# Replacements in a nanobody against cysteine dioxygenase

The target is cysteine dioxygenase from Thermoactinomycetaceae. Its site consists mostly of loops, and the binder is a nanobody (VHH).

Target sequence: MKYAKHIQNLLNLEGVNLDPRKDASHYYQAMCRLLQASDCTIDRIAPYLTAPVAPLEYGRNQIYCSDLFEVIVLHVPPNVETPIHDHGEACCCVHVIKGSTLNRVYRKGADESLHILSSNHFAAGEFFYSPHGQIHSMYNPTDQPFVTLHVYTPPISGNHIYPHNVLQSHKEGV

Starting binder: DVQLVESGGGLVQPGGSLRLSCAASESNFRGFDMAWYRQGPGEQRELVAVIKSNGRTNYADSVKGRFTISRDNAKNMVYLLMSNLRPEDTAVYYCNRLFGNPWGQGTQVTVSS

This is the structural model for those sequences.
């Protein structure tokens, strides 16, 4: 069975009863269990692991989309960073399938500059959560590609892309 | 929100050239990666060229060597110089921030003998 049909069946059976707006912690824990049970492996998602096609620097391939869920695979080469973005009204559960990623979370200052709020490393087998409204990017500081599975709830619509206007706290300590 | 106004399209013969322009109403324009997309009749919108905030450029294989993307951060402008045009380049051309929304109306390019 193709992984897209497999994850669709699990989401339709178990995922539709989860509401991140009611209880984000429960949603995240249940979604992590669902994604672990889905047994996402490189072999099973190989059709979605296309090399980045120029002019894009990384692969972003949709596996499945419904009214409630959008499932995406990212394939990110060494030293590549995604745009700094939010997900609009959507939240996202991320499962690292291969390699590792640096998840950078930002806050927007009054002058529209961005400040790094956190920078956390996640390796294969780990999960993380992006609540609605969170501004983030994913960066590959390593010399190996990373692969991540993303479940957006609901599908992304109306999200923002932020300029590379980032202030680093190398002197100020704020 | 940002507005995007594309212009410079038209009817041109194969082998001809056009220069597309995009005016962006964005105060932080220089910080964005900008892109040109195109959409042919009955086709999905495809990405054809990117210019990063640091000035680096990248192109779809179908337009490499024929198209040149550039930007003017002082004027909030993005350009696409199209040379050696082919009938398959016929499309509505759109500019945007890379992965951005919303879209402008686009500018029609028609390559016809």
């Amino acid at each position: 069975m193709k992984y897209a049909k497999h994850i669709q069946n699990l989401l339709n059976l178990e995922g539709v009863n989860l509401d991140p707006r009611k209880d984000a912690s429960h949603y995240y824990q249940a979604m992590c269990r669902l994604l672990q049970a889905s047994d996402c492996t490189i072999d099973r998602i190989a059709p979605y692991l296309t090399a980045p096609v120029a002019p894009l620097e990384y692969g972003r391939n949709q596996i499945y989309c419904s009214d409630l869920f959008e499932v995406i695979v990212l394939h990110v080469p060494p030293n590549v960073e995604t745009p700094i973005h939010d997900h609009g009204e959507a939240c996202c559960c991320v499962h690292v399938i291969k390699g590792s990623t640096l998840n950078r979370v930002y806050r927007k200052g009054a002058d529209e500059s961005l400040h790094i709020l956190s920078s956390n490393h996640f390796a294969a087998g780990e999960f993380f959560y992006s609540p609605h409204g969170q501004i983030h990017s994913m960066y590959n500081p390593t010399d190996q590609p990373f692969v991540t599975l993303h479940v957006y709830t609901p599908p992304i619509s109306g999200n923002h892309i932020y300029p590379h206007n980032v202030l680093q706290s190398h002197k100020e300590g704020v | 929100d940002v507005q995007l106004v594309e212009s410079g399209g038209g009817l041109v013969q194969p082998g001809g050239s056009l220069r597309l322009s995009c005016a962006a109403s964005e105060s932080n324009f220089r910080g964005f990666d900008m892109a040109w997309y195109r959409q042919g009749p009955g086709e999905q919108r495809e990405l054809v060229a990117v210019i990063k905030s640091n000035g680096r450029t990248n192109y779809a294989d179908s337009v490499k060597g024929r198209f040149t993307i550039s930007r003017d951060n002082a004027k909030n402008m993005v350009y696409l110089l199209m040379s050696n045009l082919r009938p398959e380049d016929t499309a509505v051309y759109y500019c945007n921030r890379l992965f951005g929304n919303p879209w402008g109306q686009g500018t029609q390019v028609t390559v016809s003998s």

Numbering runs sequentially along each chain and follows no antibody scheme. None of these binders has been made or assayed; all structures and outcomes are computed.

At the start, binder L47, V50 and N58 lie against target P55, binder K52 and R56 form salt bridges with target E57, and binder F99 meets target L56 and P83. The binder's CDR1 loop rests on target Y162 to H164.

## R97D

Binder R97, in CDR3, only grazes target I161. The mutant carrying R97D is predicted to bind far worse than the starting design. It has no reliable pose, and the faint original contact does not explain so large a loss. A carboxylate may be poorly tolerated beside isoleucine.

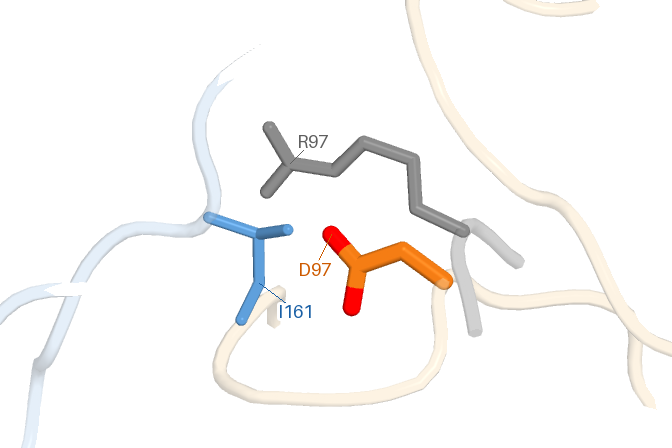
R97D beside target I161, with the old side chain gray, the new one orange and the target blue. These views use one predicted model apiece and draw its polar contacts as dashes; the text follows the consensus of the predictions, so the two can differ.

## N58Y

Binder N58, in CDR2, lies against target P55 and hydrogen-bonds to its backbone. N58Y is expected to impair binding severely. The mutant cannot be placed with confidence, perhaps because a rigid ring does not fit against this loop.

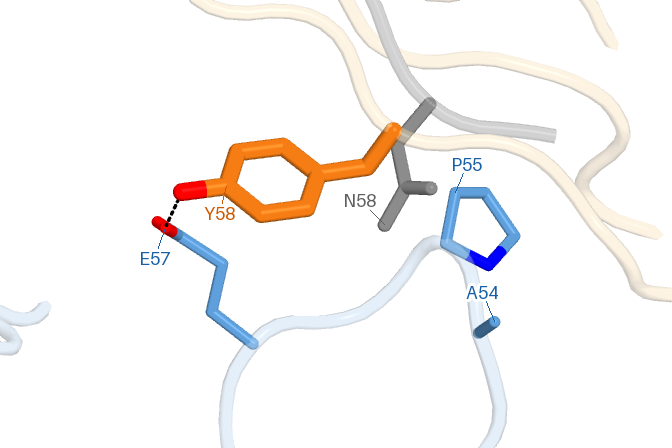
N58Y with target A54, P55 and E57.

## N101Q

Binder N101, in CDR3, has no consistent target contact. Adding N101Q should leave predicted binding about the same. Glutamine finds no steady partner either, and the starting design remains the running best.

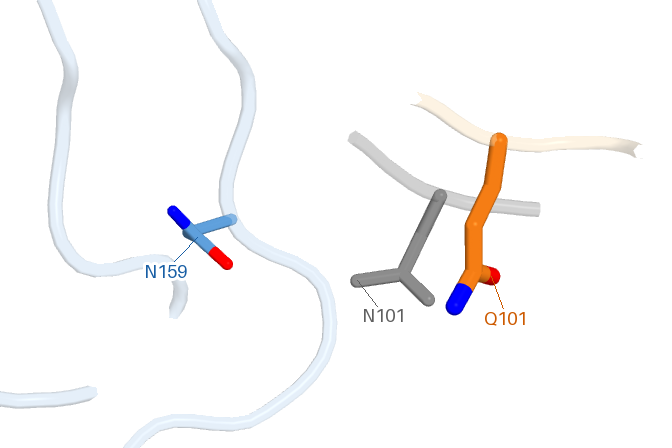
N101Q with target N159.

## N28R and Y59L

Binder N28, in CDR1, rests on target P163, while binder Y59, in CDR2, brushes target A54 and P55. With N28R and Y59L, the binder is predicted to outperform the running best, and both replacements carry forward.

The new residues keep the old contacts, and binder R30 now reaches target V166. A better-seated CDR1 could explain the gain, but neither replacement is tried alone.

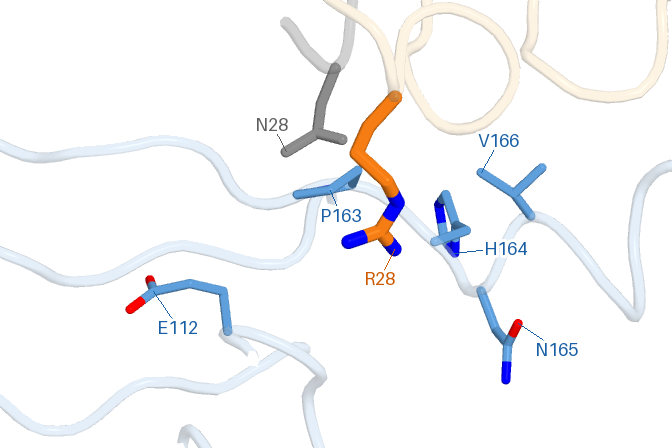
N28R with target E112 and P163 to V166.

## K52H and N54A

In CDR2, binder K52 forms a salt bridge with target E57, while binder N54 has no steady partner. Together, K52H and N54A are expected to impair binding. Histidine still touches target E57 but loses the salt bridge. Its shorter, mostly neutral side chain is a likely cause, though N54A may contribute.

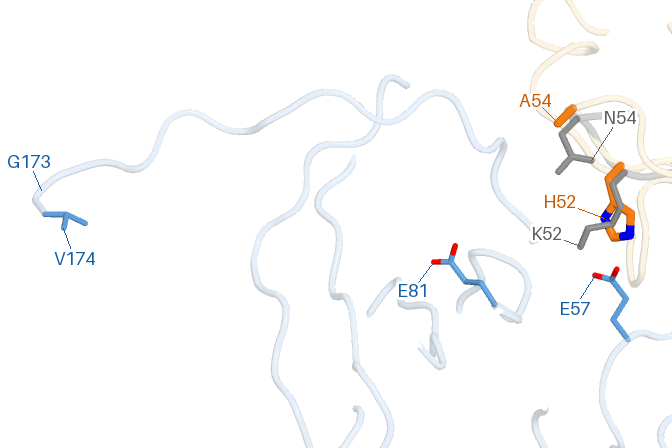
K52H and N54A with target E57, E81, G173 and V174.

## F32V and N54Y

Binder F32, in CDR1, covers target I161, Y162 and P163, whereas binder N54 makes no lasting contact. Adding F32V and N54Y should make predicted binding much weaker. No dependable pose emerges. Valine is plausibly too small to cover that surface, but the added tyrosine could also interfere.

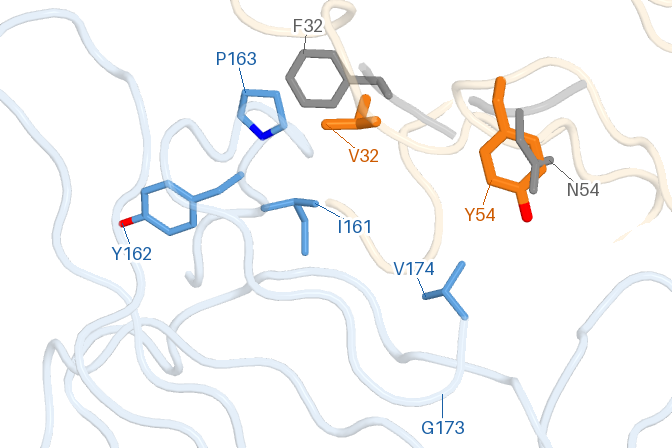
F32V and N54Y with target I161 to P163, G173 and V174.

## G31S

Binder G31, in CDR1, shares a backbone-to-backbone hydrogen bond with target H164. The G31S mutant underperforms the running best in computed binding, and its placement is uncertain. Glycine may allow a backbone shape that residues with side chains adopt less easily.

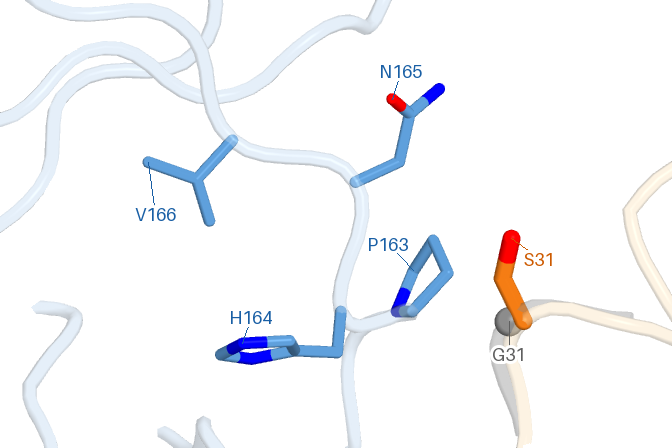
G31S with target P163 to V166.

## S53D, N58R, R97S and F99Y

Binder S53 and R97 skim target H164 and I161, respectively. Binder N58 bonds to target P55, and binder F99 meets target L56 and P83. Combining S53D, N58R, R97S and F99Y makes little difference to predicted binding, so none is kept.

Binder R58 bonds to the backbone of target P55 and L56, and binder Y99 adds contact with target I161. However, binder D53 stays marginal, S97 has no steady contact, and R28 and R30 lose their packing on target P163 and V166. Gains and losses may cancel.

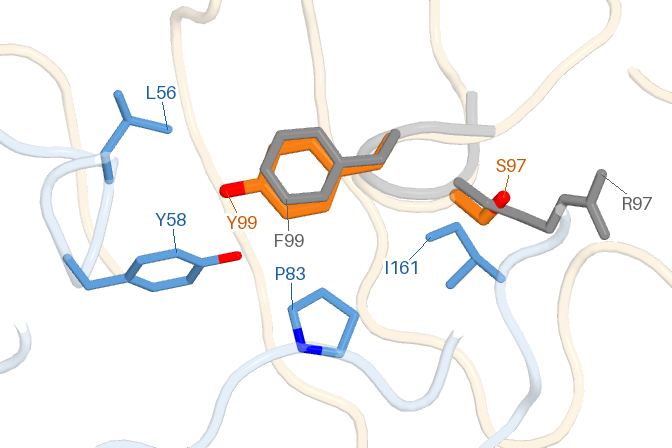
F99Y and R97S with target L56, Y58, P83 and I161.

## S53Y

Binder S53, in CDR2, scarcely reaches target H164. Adding S53Y is predicted to tighten binding, and this mutant becomes the running best. Tyrosine lies against target H164, apparently spanning a gap that serine leaves open.

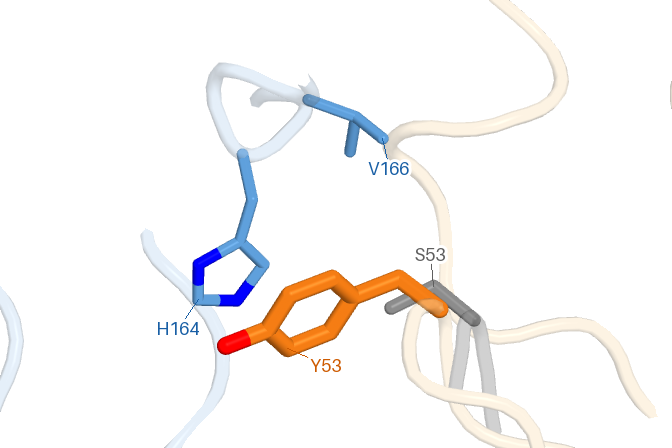
S53Y with target H164 and V166.

## G31M

Binder G31 holds target H164 through its backbone. The binder carrying G31M is predicted to underperform the running best. Methionine keeps the bond and touches target N165, but binder F32 loses target Y162 and binder F99 loses target I161. Making room for the side chain may shift the binder.

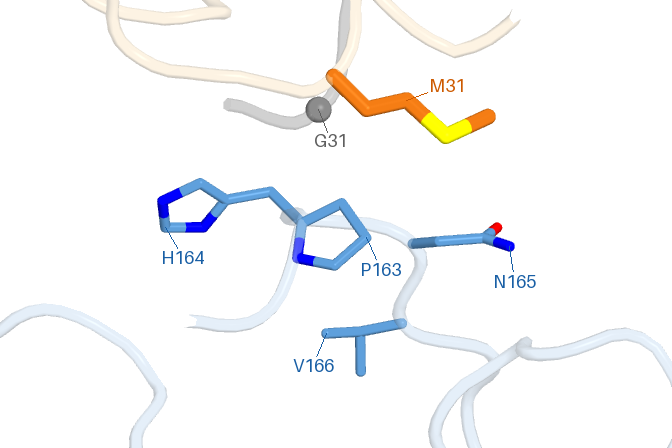
G31M with target P163 to V166.

## G31Y and F32Y

Binder G31 bonds to target H164, and binder F32 sits on target Y162 and P163. The pair G31Y and F32Y is expected to impair binding. Binder Y31 keeps the bond and spreads over target P163 to N165, while binder Y32 retains only target P163. Losing target Y162 may outweigh the added surface, though either replacement could be responsible.

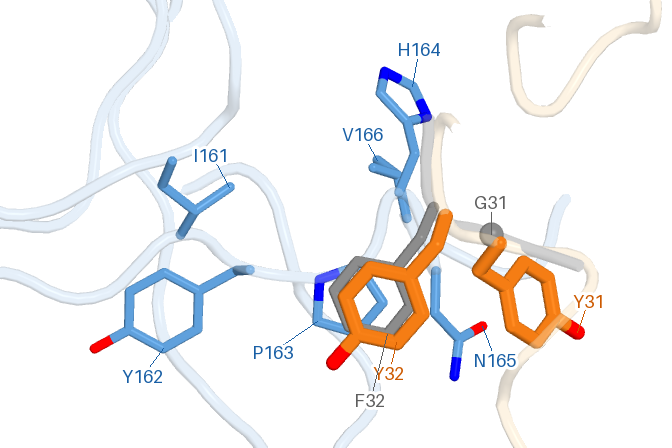
G31Y and F32Y with target I161 to V166.

## G31K and F99R

Binder G31 pairs with the backbone of target H164, and binder F99 nestles among target L56, P83 and I161. Adding G31K and F99R should greatly weaken modelled binding. The mutant has no trustworthy pose. Both losing glycine and putting a charge among nonpolar residues are plausible causes.

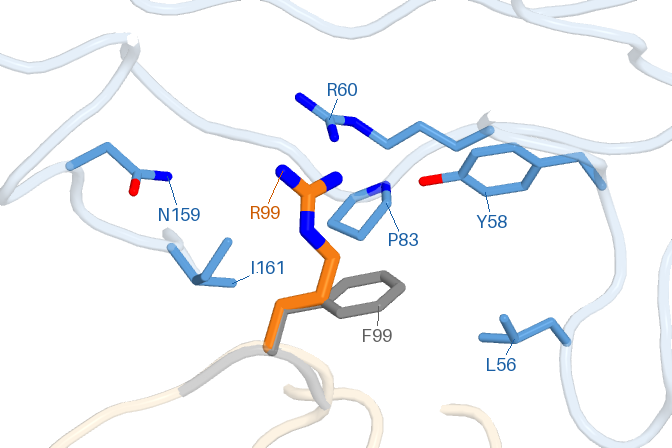
F99R laid onto the earlier design's pose, with target L56, Y58, P83 and I161.

## Y53R, N58S, F99Y and G100A

Binder Y53 rests on target H164, binder N58 bonds to target P55, and binder F99 contacts target L56, P83 and I161. Binder G100 has no steady partner. The mutant carrying Y53R, N58S, F99Y and G100A is predicted to outperform the running best, and all four carry forward.

Binder R53 both touches and hydrogen-bonds to target H164. Binder S58 stays against target P55 without the bond. Binder Y99 bonds to the backbone of target E57 and meets target Y58 and P83, while binder A100 reaches target I161. The new hydrogen bonds may outweigh a close approach of like charges between binder D33 and target E57, but this mutant isolates no single cause.

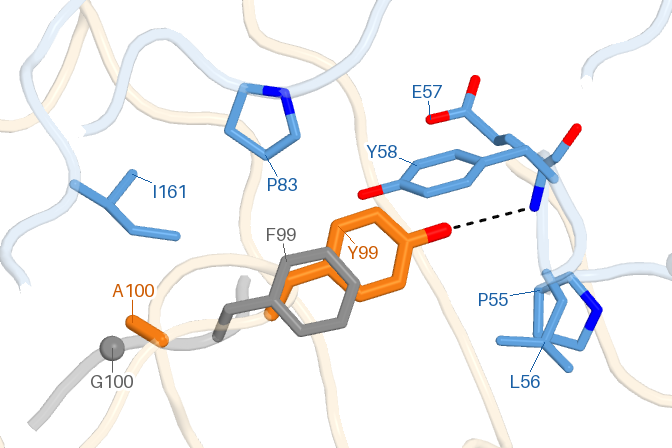
F99Y and G100A with target P55 to Y58, P83 and I161.

## R97V

Binder R97 still only grazes target I161. R97V is expected to improve binding and joins the running best. Valine settles against the isoleucine, suggesting that a compact hydrophobic side chain suits this spot better than a long charged one.

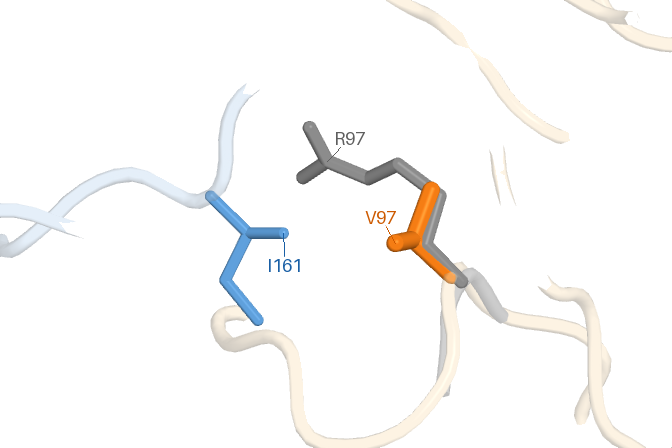
R97V with target I161.

## S58N

Binder S58 lies against target P55. Adding S58N, a return to the starting residue, should weaken predicted binding. Asparagine touches target P55 without recovering its hydrogen bond, and binder F32 loses target I161. In this background, the smaller serine may let the binder sit better.

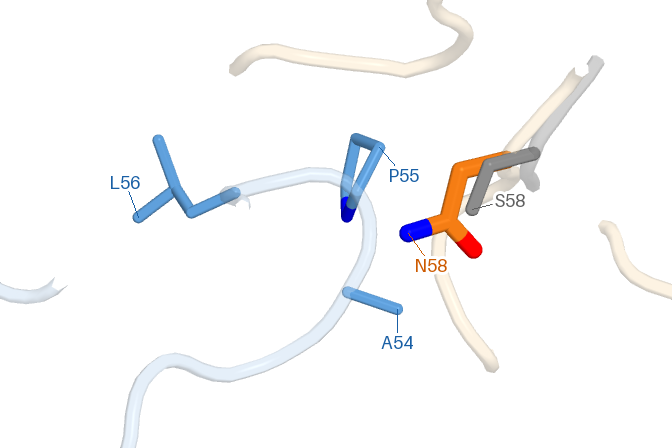
S58N with target A54, P55 and L56.

## F32Y, R53Y, L59Y and V97R

Binder F32 covers target I161 to P163, and binder R53 bonds to target H164. Binder L59 brushes target A54 and P55, and binder V97 meets target I161. With F32Y, R53Y, L59Y and V97R, the binder is predicted to underperform the running best.

Binder Y32 and R97 both give up packing against target I161, although binder A100 regains it. Binder Y53 touches target H164 and V166 but lacks the hydrogen bond. These losses probably exceed the gains, though their shares cannot be separated.

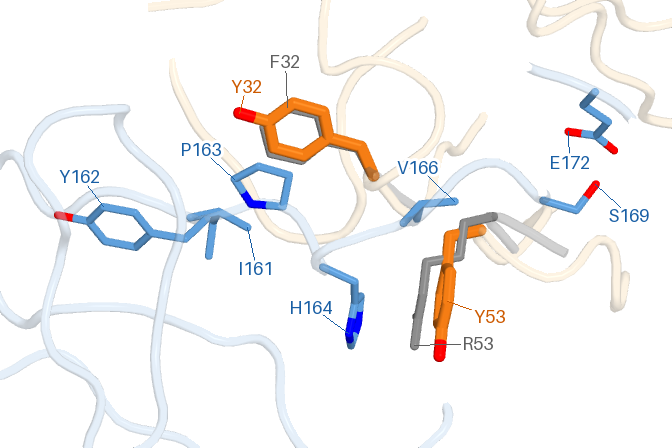
F32Y and R53Y with target I161 to H164 and V166.

## F32P and L59F

Binder F32 spans target I161 to P163, while binder L59 lightly touches target A54 and P55. F32P with L59F is expected to impair binding severely, and no convincing pose results. Proline removes the aromatic ring and constrains the backbone, making it the likelier cause, although L59F is not tried alone.

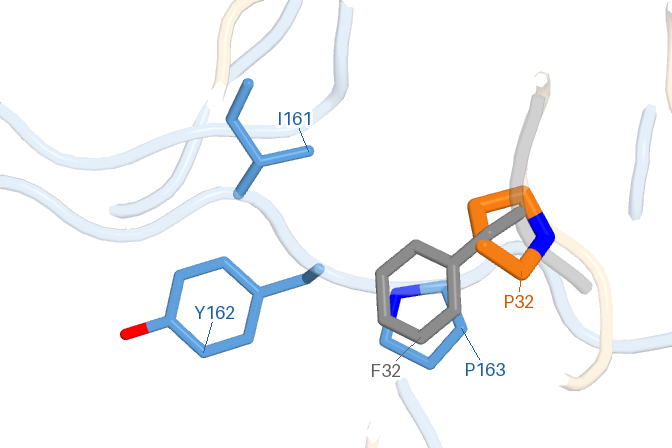
F32P laid onto the earlier design's pose, with target I161, Y162 and P163.

## V97G

Binder V97 sits against target I161. Adding V97G should make predicted binding far weaker. Glycine keeps no steady target contact, so the loss probably reflects missing hydrophobic packing and perhaps a looser CDR3.

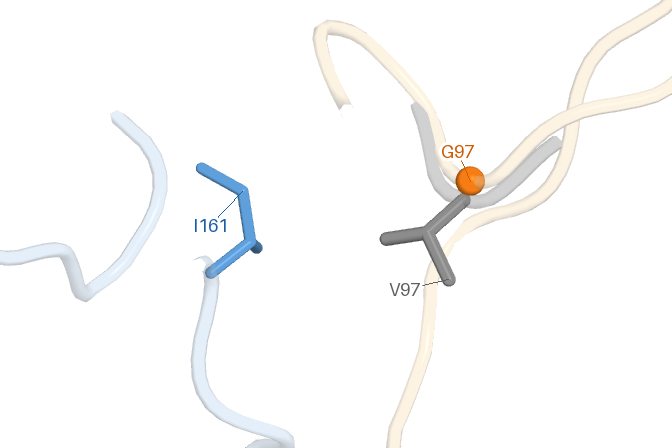
V97G with target I161.

## The resulting design and what the target favors

The overall best is the mutant made by adding R97V. Relative to the start, it carries N28R, S53R, N58S, Y59L, R97V, F99Y and G100A. It is predicted to bind far better, with a confidently modelled interface.

Final binder: DVQLVESGGGLVQPGGSLRLSCAASESRFRGFDMAWYRQGPGEQRELVAVIKRNGRTSLADSVKGRFTISRDNAKNMVYLLMSNLRPEDTAVYYCNVLYANPWGQGTQVTVSS

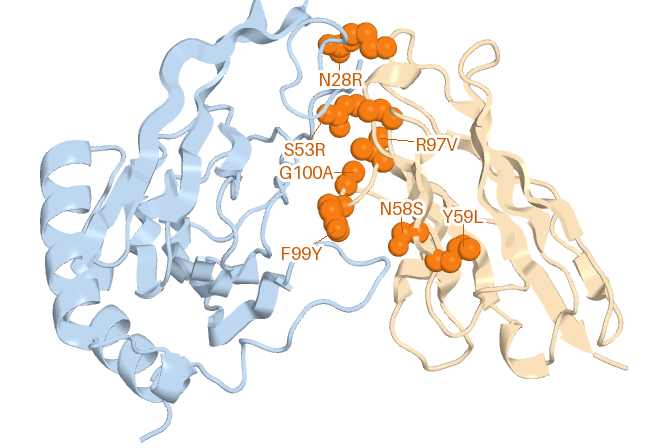
The final complex, with the target pale blue, the binder pale orange and side chains that differ from the start as orange spheres.

Along target I161 to H164, the predictions favor a binder with glycine at 31 for backbone pairing, phenylalanine at 32 for broad packing and a compact hydrophobic residue such as valine at 97. Binder position 53 benefits from a side chain that reaches target H164, as tyrosine and arginine do. Binder R28 contacts target P163 and bonds to the backbone of target E112, in a strand, though its separate value is unknown.

Around target P55 to Y58 and P83, they favor a small serine at binder 58, a positive lysine at 52 facing target E57, and an aromatic ring at 99, where tyrosine can also bond to the target backbone. Binder L47 and V50 supply nonpolar packing but are never varied.

In the binder, the predictions argue against side chains at 31, tyrosine at 58, and aspartate or glycine at 97. From combined replacements only, they also discourage replacing F32, losing the charge at 52 or putting arginine at 99.